# Shaping a nanobody against a helical protein surface

How do you bind a surface where oily side chains sit among charges of both signs? A binder has to cover the nonpolar groups without leaving charged ones cut off from both water and a partner. That is the problem posed by a helical site on the DUF4325 domain-containing protein of a Deltaproteobacteria bacterium.

Target sequence: MARRARIWTWDRGNRLLDMDGPAALLAPVLETVLNGGLWREFKKFPSDTLNRLLPRVAVPSNIRRLVEIWIEEHQRAAA

Starting binder, a 117-residue nanobody: QVQLVESGGGLVQSGDSLRLSCTASGRTSDLLLMGWYRQAPGKRRELVADIFTGGLILYADSVKGRFTISRDNTKDTVYLQMNSLKPEDTAVYYCNARTTSYDGRYWGKGTQVTVSS

Structure prediction before any mutation:
Amino acid sequence: MARRARIWTWDRGNRLLDMDGPAALLAPVLETVLNGGLWREFKKFPSDTLNRLLPRVAVPSNIRRLVEIWIEEHQRAAA
Amino acid sequence: QVQLVESGGGLVQSGDSLRLSCTASGRTSDLLLMGWYRQAPGKRRELVADIFTGGLILYADSVKGRFTISRDNTKDTVYLQMNSLKPEDTAVYYCNARTTSYDGRYWGKGTQVTVSS
Repeated sequence: MARRARIWTWDRGNRLLDMDGPAALLAPVLETVLNGGLWREFKKFPSDTLNRLLPRVAVPSNIRRLVEIWIEEHQRAAA
Repeated sequence: QVQLVESGGGLVQSGDSLRLSCTASGRTSDLLLMGWYRQAPGKRRELVADIFTGGLILYADSVKGRFTISRDNTKDTVYLQMNSLKPEDTAVYYCNARTTSYDGRYWGKGTQVTVSS
């Protein structure tokens, strides 16, 4: 079954996105989410999806570090 | 560079509540998260809860609905409210902090929580 989430951003509205879909479609959305501080939307991205997309987004280093730590701690919470 | 001091541990009965606190001092401007891990005898240290500077919170599945993490930003202090305690929650509880650098992980000395049946 495809992993889909409804992601809201101010520039695109609500969009139903495939979390396993192409990085070219997902990365711009994640970039807007991170740079805009849309943490409720950020939480909808699975950790493996975040890891796949993170190299493709332009975000400040503190935001990148926060996302890296979130992925790591999320894996520990699931163990 | 960052020191963490825990308090609030103790011996309680099953079903009781406890509140742990942890205060960070030193170079706290770079903190990205504070949180709690625990280690029972013979087990690995495991995540309990994290709170990030942006307000994101993580809980281990074993404590969801029973434990609540919160933060007093004016004091660089986090709290762990532990309700409906079980003997399985018996462990040393460690405060943890992470900073912007990759080697910036800090631990407190731990506080014992013992839950008798």

All structures and outcomes here are computed rather than measured, so read every binding effect as a prediction. Numbering is sequential along each chain and follows no antibody scheme. Substitutions are made in the binder, always on the best design so far, and only improvements carry forward.

## 1. T100Q

Thr100, in the binder's CDR3 loop, makes a backbone hydrogen bond to target Arg65. True or false: would T100Q boost affinity?

True, predicted affinity goes up, and we keep the substitution. Gln100 retains the bond and packs against target Asn62 and Arg65. That packing need not be the cause, since shedding threonine's branched side chain may itself suit the loop.

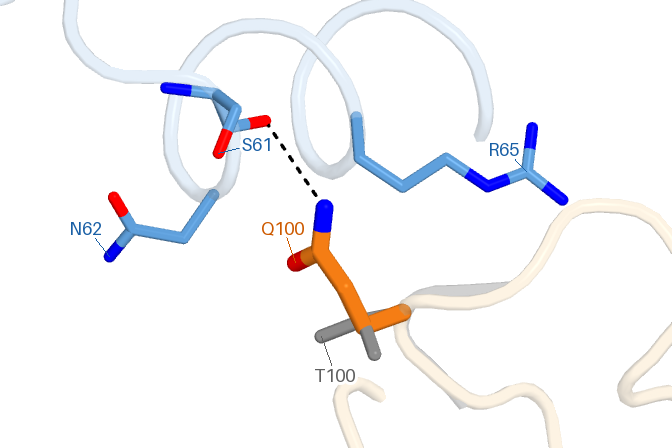
T100Q beside target Ser61, Asn62 and Arg65, with the old side chain gray, the new one orange and target residues blue. In every panel, a dashed line is a polar contact in that particular model; the description keeps to bonds found in a majority of the models.

## 2. R105H

Binder Arg105 sits near another positive charge, target Arg76. Can we order R105H without worrying about losing binding?

Yes, binding is predicted to hold steady, so Arg105 stays. His105 hydrogen-bonds to Arg76, while target Arg65 gains a backbone hydrogen bond with binder Tyr102 and a salt bridge with binder Asp103. The two polar arrangements seem comparable.

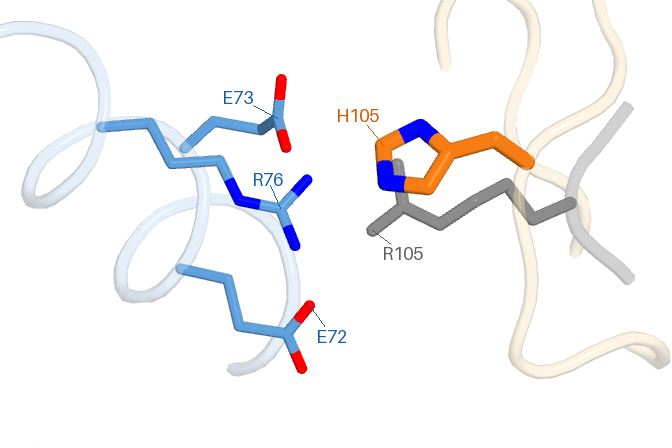
R105H with target Glu72, Glu73 and Arg76.

## 3. L32F and F52V

Leu32 in CDR1 rests against target Arg65 and Ile69, and Phe52 in CDR2 covers target Leu66, Ile69 and Trp70. Can L32F with F52V out-bind the best design so far?

No, it is predicted to fall far short. No reliable bound arrangement emerges, leaving no contacts to interpret. Enlarging one side chain while shrinking the other may spoil the fit around Ile69.

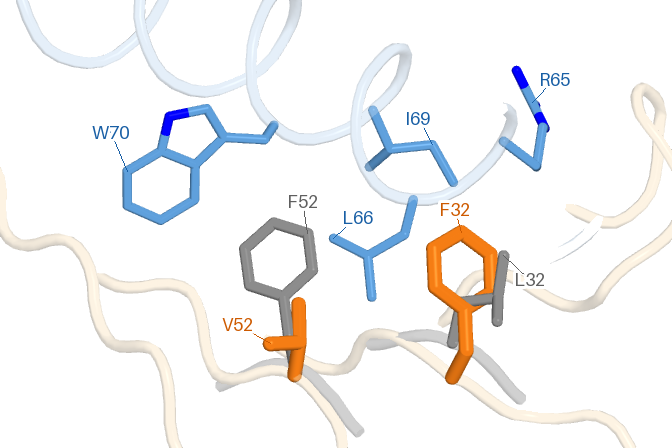
L32F and F52V overlaid on the earlier design's pose, with target Arg65, Leu66, Ile69 and Trp70.

## 4. Q100A

Gln100 lies against target Asn62 and Arg65, with a backbone hydrogen bond to the latter. What affinity change should we expect from Q100A?

None to speak of is predicted, and Gln100 stays. Ala100 only grazes Arg65, which suggests that glutamine's extra contacts contribute little here.

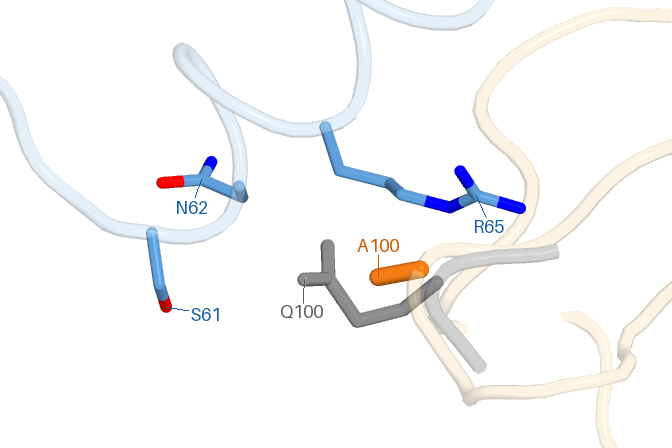
Q100A with target Ser61, Asn62 and Arg65.

## 5. D50N and F52L

In CDR2, Asp50 presses against the like-charged target Glu73, while Phe52 covers target Leu66, Ile69 and Trp70. Would D50N with F52L make a stronger or a weaker candidate?

Neither; it is modelled as equivalent and is not kept. Asn50 hydrogen-bonds to Glu73, which binder Leu33 now also touches, but Leu52 misses Ile69. A polar gain may offset a packing loss.

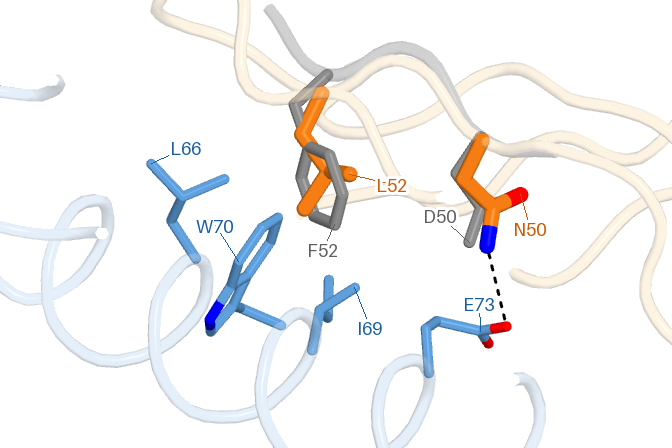
D50N and F52L with target Leu66, Ile69, Trp70 and Glu73.

## 6. L58N and Y102I

Leu58 in CDR2 contacts target Trp70, Glu73, His74 and Ala77. Tyr102 in CDR3 leans on target Arg65 and hydrogen-bonds to Glu68. Do L58N and Y102I disrupt association?

Yes, predicted association weakens. Asn58 keeps only Trp70 and His74, and Ile102 hardly reaches Arg65. Binder framework residues Tyr37 and Leu47 also lose packing. New backbone hydrogen bonds to target Trp39 and Lys43 apparently cannot compensate, and either substitution could be responsible.

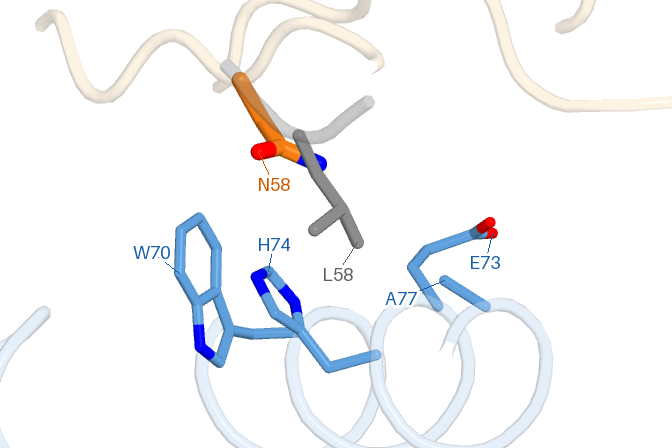
L58N with target Trp70, Glu73, His74 and Ala77.

## 7. G54N and Y102S

Gly54 in CDR2 has no consistent partner, while Tyr102 contacts target Arg65 and Glu68. True or false: would G54N with Y102S boost affinity?

True, predicted affinity rises sharply, and both carry forward. Asn54 packs against target Trp39 and Leu66, Ser102 makes a backbone hydrogen bond to Arg65, and binder Arg105 settles against target Arg76. Covering more nonpolar surface plausibly helps, but we cannot divide the credit.

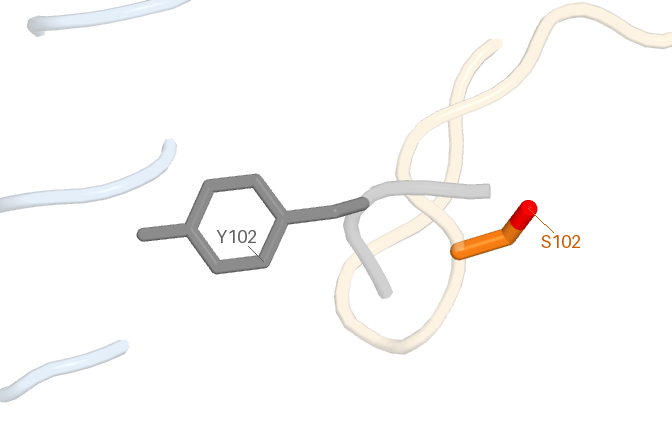
Y102S with the old binder overlaid on the new pose, where no target residue lies close enough to be drawn.

## 8. D103S and R105N

In CDR3, Asp103 forms a salt bridge with target Arg65. Arg105 bridges to target Glu72 and Glu73 and lies against Arg76. Can we order D103S with R105N without risking binding?

No, predicted binding drops. Neither new residue holds a steady contact, and binder Ser102 loses its bond to Arg65. Giving up both sets of charge pairs at once may be the cost.

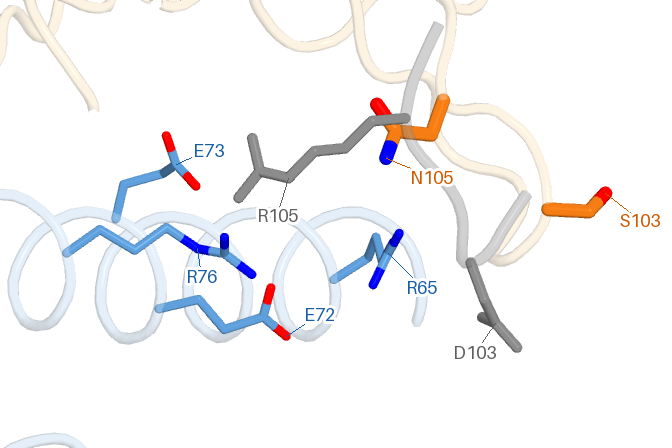
D103S and R105N with target Arg65, Glu72, Glu73 and Arg76.

## 9. L56A and Y59E

In CDR2, Leu56 nestles among target Trp39, Phe42, Lys43 and Trp70, whereas Tyr59 just brushes target Ala77. Can L56A with Y59E out-bind the best design so far?

No, its predicted binding is far weaker. Ala56 loses Trp39 and Phe42, and Glu59 finds no lasting partner. Uncovering the aromatic patch is a likely reason, though the added charge may contribute.

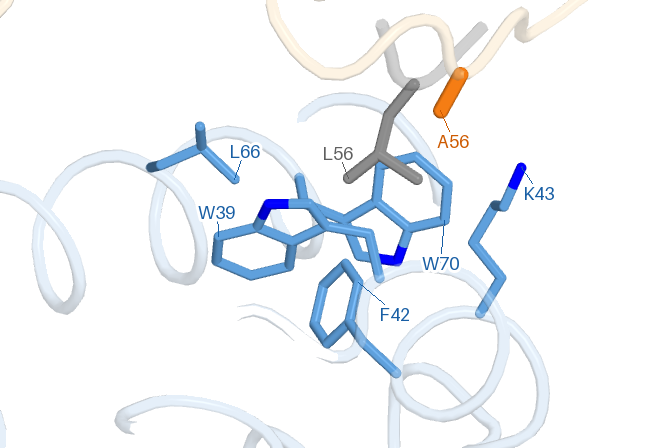
L56A with target Trp39, Phe42, Lys43, Leu66 and Trp70.

## 10. N54G and Q100T

Asn54 contacts target Trp39 and Leu66, and Gln100 contacts target Asn62 and Arg65. What affinity change do we expect when N54G and Q100T restore the starting residues?

A large predicted decrease. Gly54 merely skims Trp39, as Thr100 does Arg65. Ser102 is still present, so it seems unable to sustain the earlier gains alone.

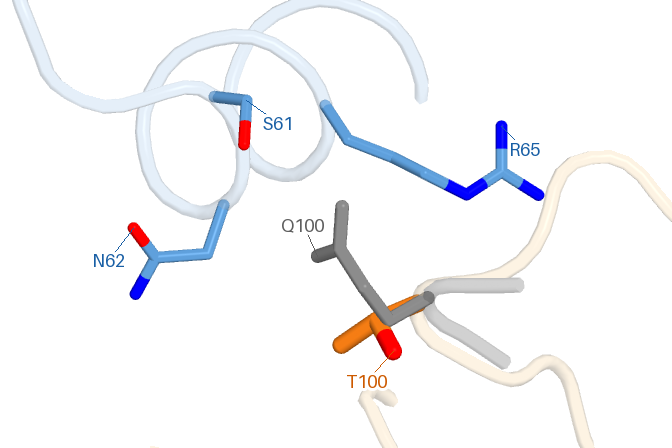
Q100T with target Ser61, Asn62 and Arg65.

## 11. N54R and R105D

Asn54 sits on target Trp39 and Leu66, while Arg105 pairs with target Glu72 and Glu73. Would N54R with R105D be a stronger or a weaker candidate?

Much weaker, by prediction. The binder cannot be placed with confidence, so any explanation is tentative. Arginine may fit the nonpolar patch poorly, and aspartate may repel the glutamates.

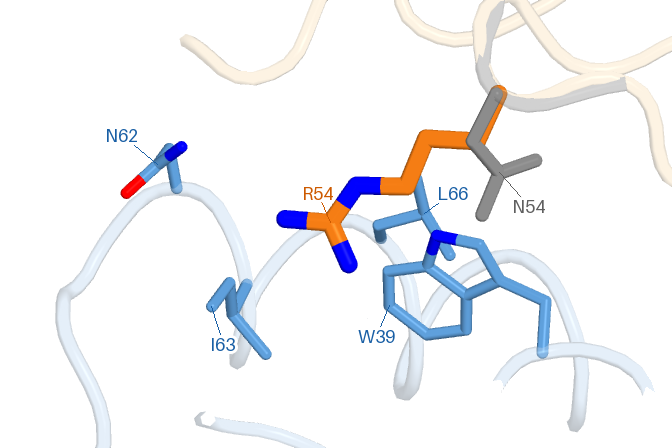
N54R overlaid on the earlier design's pose, with target Trp39, Asn62, Ile63 and Leu66.

## 12. R98G

Arg98 in CDR3 lies across target Ile69 and forms salt bridges with Glu72 and Glu73, though it also approaches the target's positive Arg65. Does R98G disrupt association?

Yes, modelled association suffers. Gly98 makes no stable contact, binder Gln100 loses its packing against Arg65, and binder Arg105 loses its Glu72 bridge and its packing against target Arg76. This lone substitution suggests that arginine's contacts outweigh the nearby repulsion, although glycine may also loosen the loop.

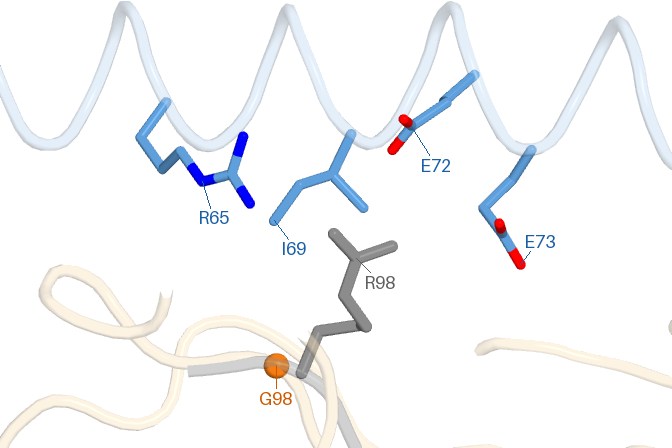
R98G with target Arg65, Ile69, Glu72 and Glu73.

## 13. I57Y and R98V

Ile57 in CDR2 scarcely meets target Trp70, while Arg98 engages target Ile69, Glu72 and Glu73. True or false: would I57Y with R98V boost affinity?

False; predicted affinity goes down. Tyr57 remains peripheral, and Val98 keeps the Ile69 packing without the salt bridges. Binder Arg105 again loses Glu72. Packing alone probably cannot replace the charge at position 98, though Tyr57 may play a part.

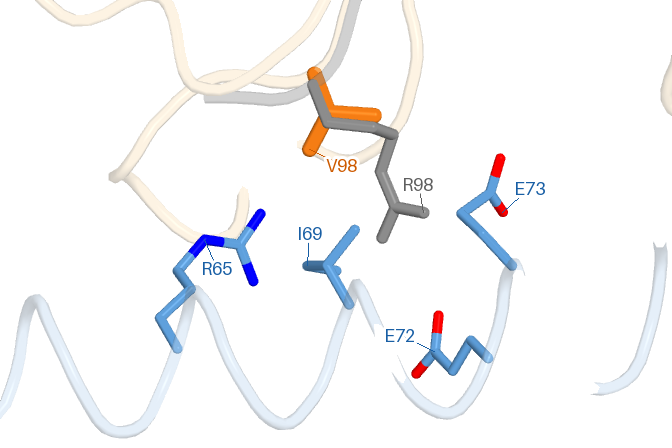
R98V with target Arg65, Ile69, Glu72 and Glu73.

## 14. F52I and D103E

Phe52 spans target Leu66, Ile69 and Trp70, and Asp103 pairs with target Arg65. Can we order F52I with D103E and count on keeping binding?

No, binding is predicted to drop steeply. Ile52 misses Ile69, Glu103 hardly meets Arg65, and binder Leu32, Tyr37 and Arg105 lose contacts too. Leu52 also missed Ile69 in a design that tied, so that loss alone is an incomplete explanation.

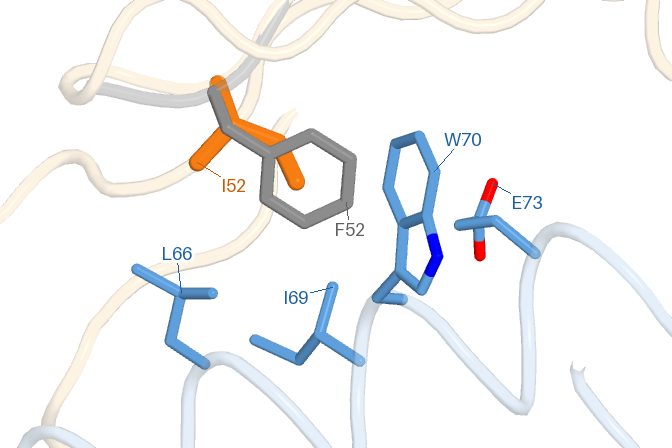
F52I with target Leu66, Ile69, Trp70 and Glu73.

## 15. L31I and D103S

Leu31 in CDR1 has no steady contact with the target, while Asp103 bridges to target Arg65. Can L31I with D103S out-bind the best design so far?

Yes, it is predicted to, and both carry forward. Ile31 still lacks a partner, Ser103 only brushes Arg65, and binder Arg105 loses its bridge to target Glu72 and its packing against Arg76. The contacts do not explain this gain. Because design 8 also carried D103S, its decline now points more toward R105N.

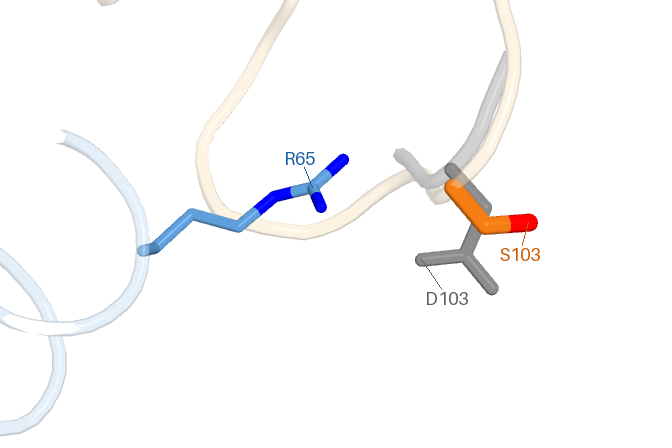
D103S with target Arg65.

## 16. D50N and S102M

Asp50 rests against target Glu73, and Ser102 makes a backbone hydrogen bond to target Arg65. What affinity change should we expect from D50N with S102M?

A large predicted decrease. Asn50 hydrogen-bonds to Glu73, but neither it nor binder Leu33 packs there any longer. Met102 lies against Arg65, whose backbone hydrogen bonds shift from binder positions 99 and 102 to 100 and 101. Since D50N appeared in an earlier tie, methionine rearranging the loop is a plausible but unproven cause.

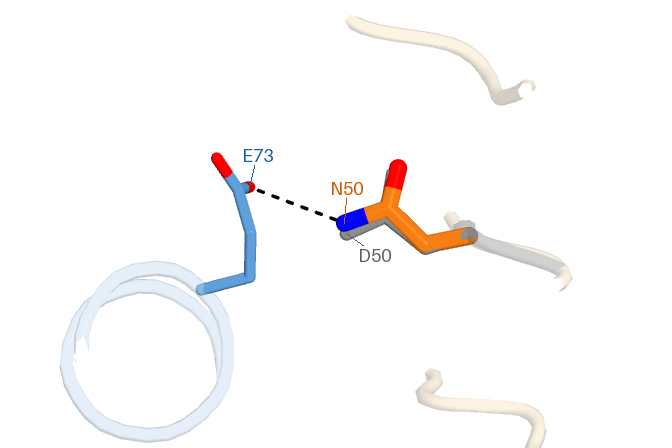
D50N with target Glu73.

## What does this target want?

The best design overall is design 15, which carries L31I, G54N, T100Q, Y102S and D103S. It is predicted to bind far better than the starting nanobody, and its interface is modelled with confidence.

Final sequence: QVQLVESGGGLVQSGDSLRLSCTASGRTSDILLMGWYRQAPGKRRELVADIFTNGLILYADSVKGRFTISRDNTKDTVYLQMNSLKPEDTAVYYCNARTQSSSGRYWGKGTQVTVSS

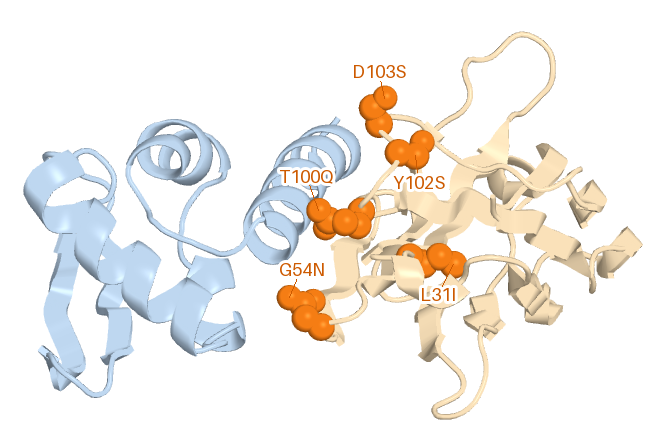
The whole final complex, with the target pale blue, the binder pale orange and side chains that differ from the start as orange spheres.

The predictions favor broad coverage of the target's Trp39, Phe42, Leu66, Ile69 and Trp70 by the binder's sizeable nonpolar side chains: Leu32, Phe52, Leu56 and Leu58. Beside that patch, they favor binder Arg98 facing target Glu72 and Glu73, supported by Arg105, where histidine also seems tolerated.

They also favor two binder pairs whose members were never tried alone: Asn54 with a small Ser102, and Ile31 with Ser103. Near target Arg65, backbone hydrogen bonds from CDR3 appear to serve without a salt bridge, and glutamine or alanine is preferred to threonine at binder position 100.

The predictions argue most directly against removing Arg98. With less certainty, because the substitutions came in pairs, they discourage valine or isoleucine at binder position 52, small or polar replacements for Leu56 and Leu58, arginine at 54, bulky aliphatic residues at 102, and asparagine or aspartate at 105.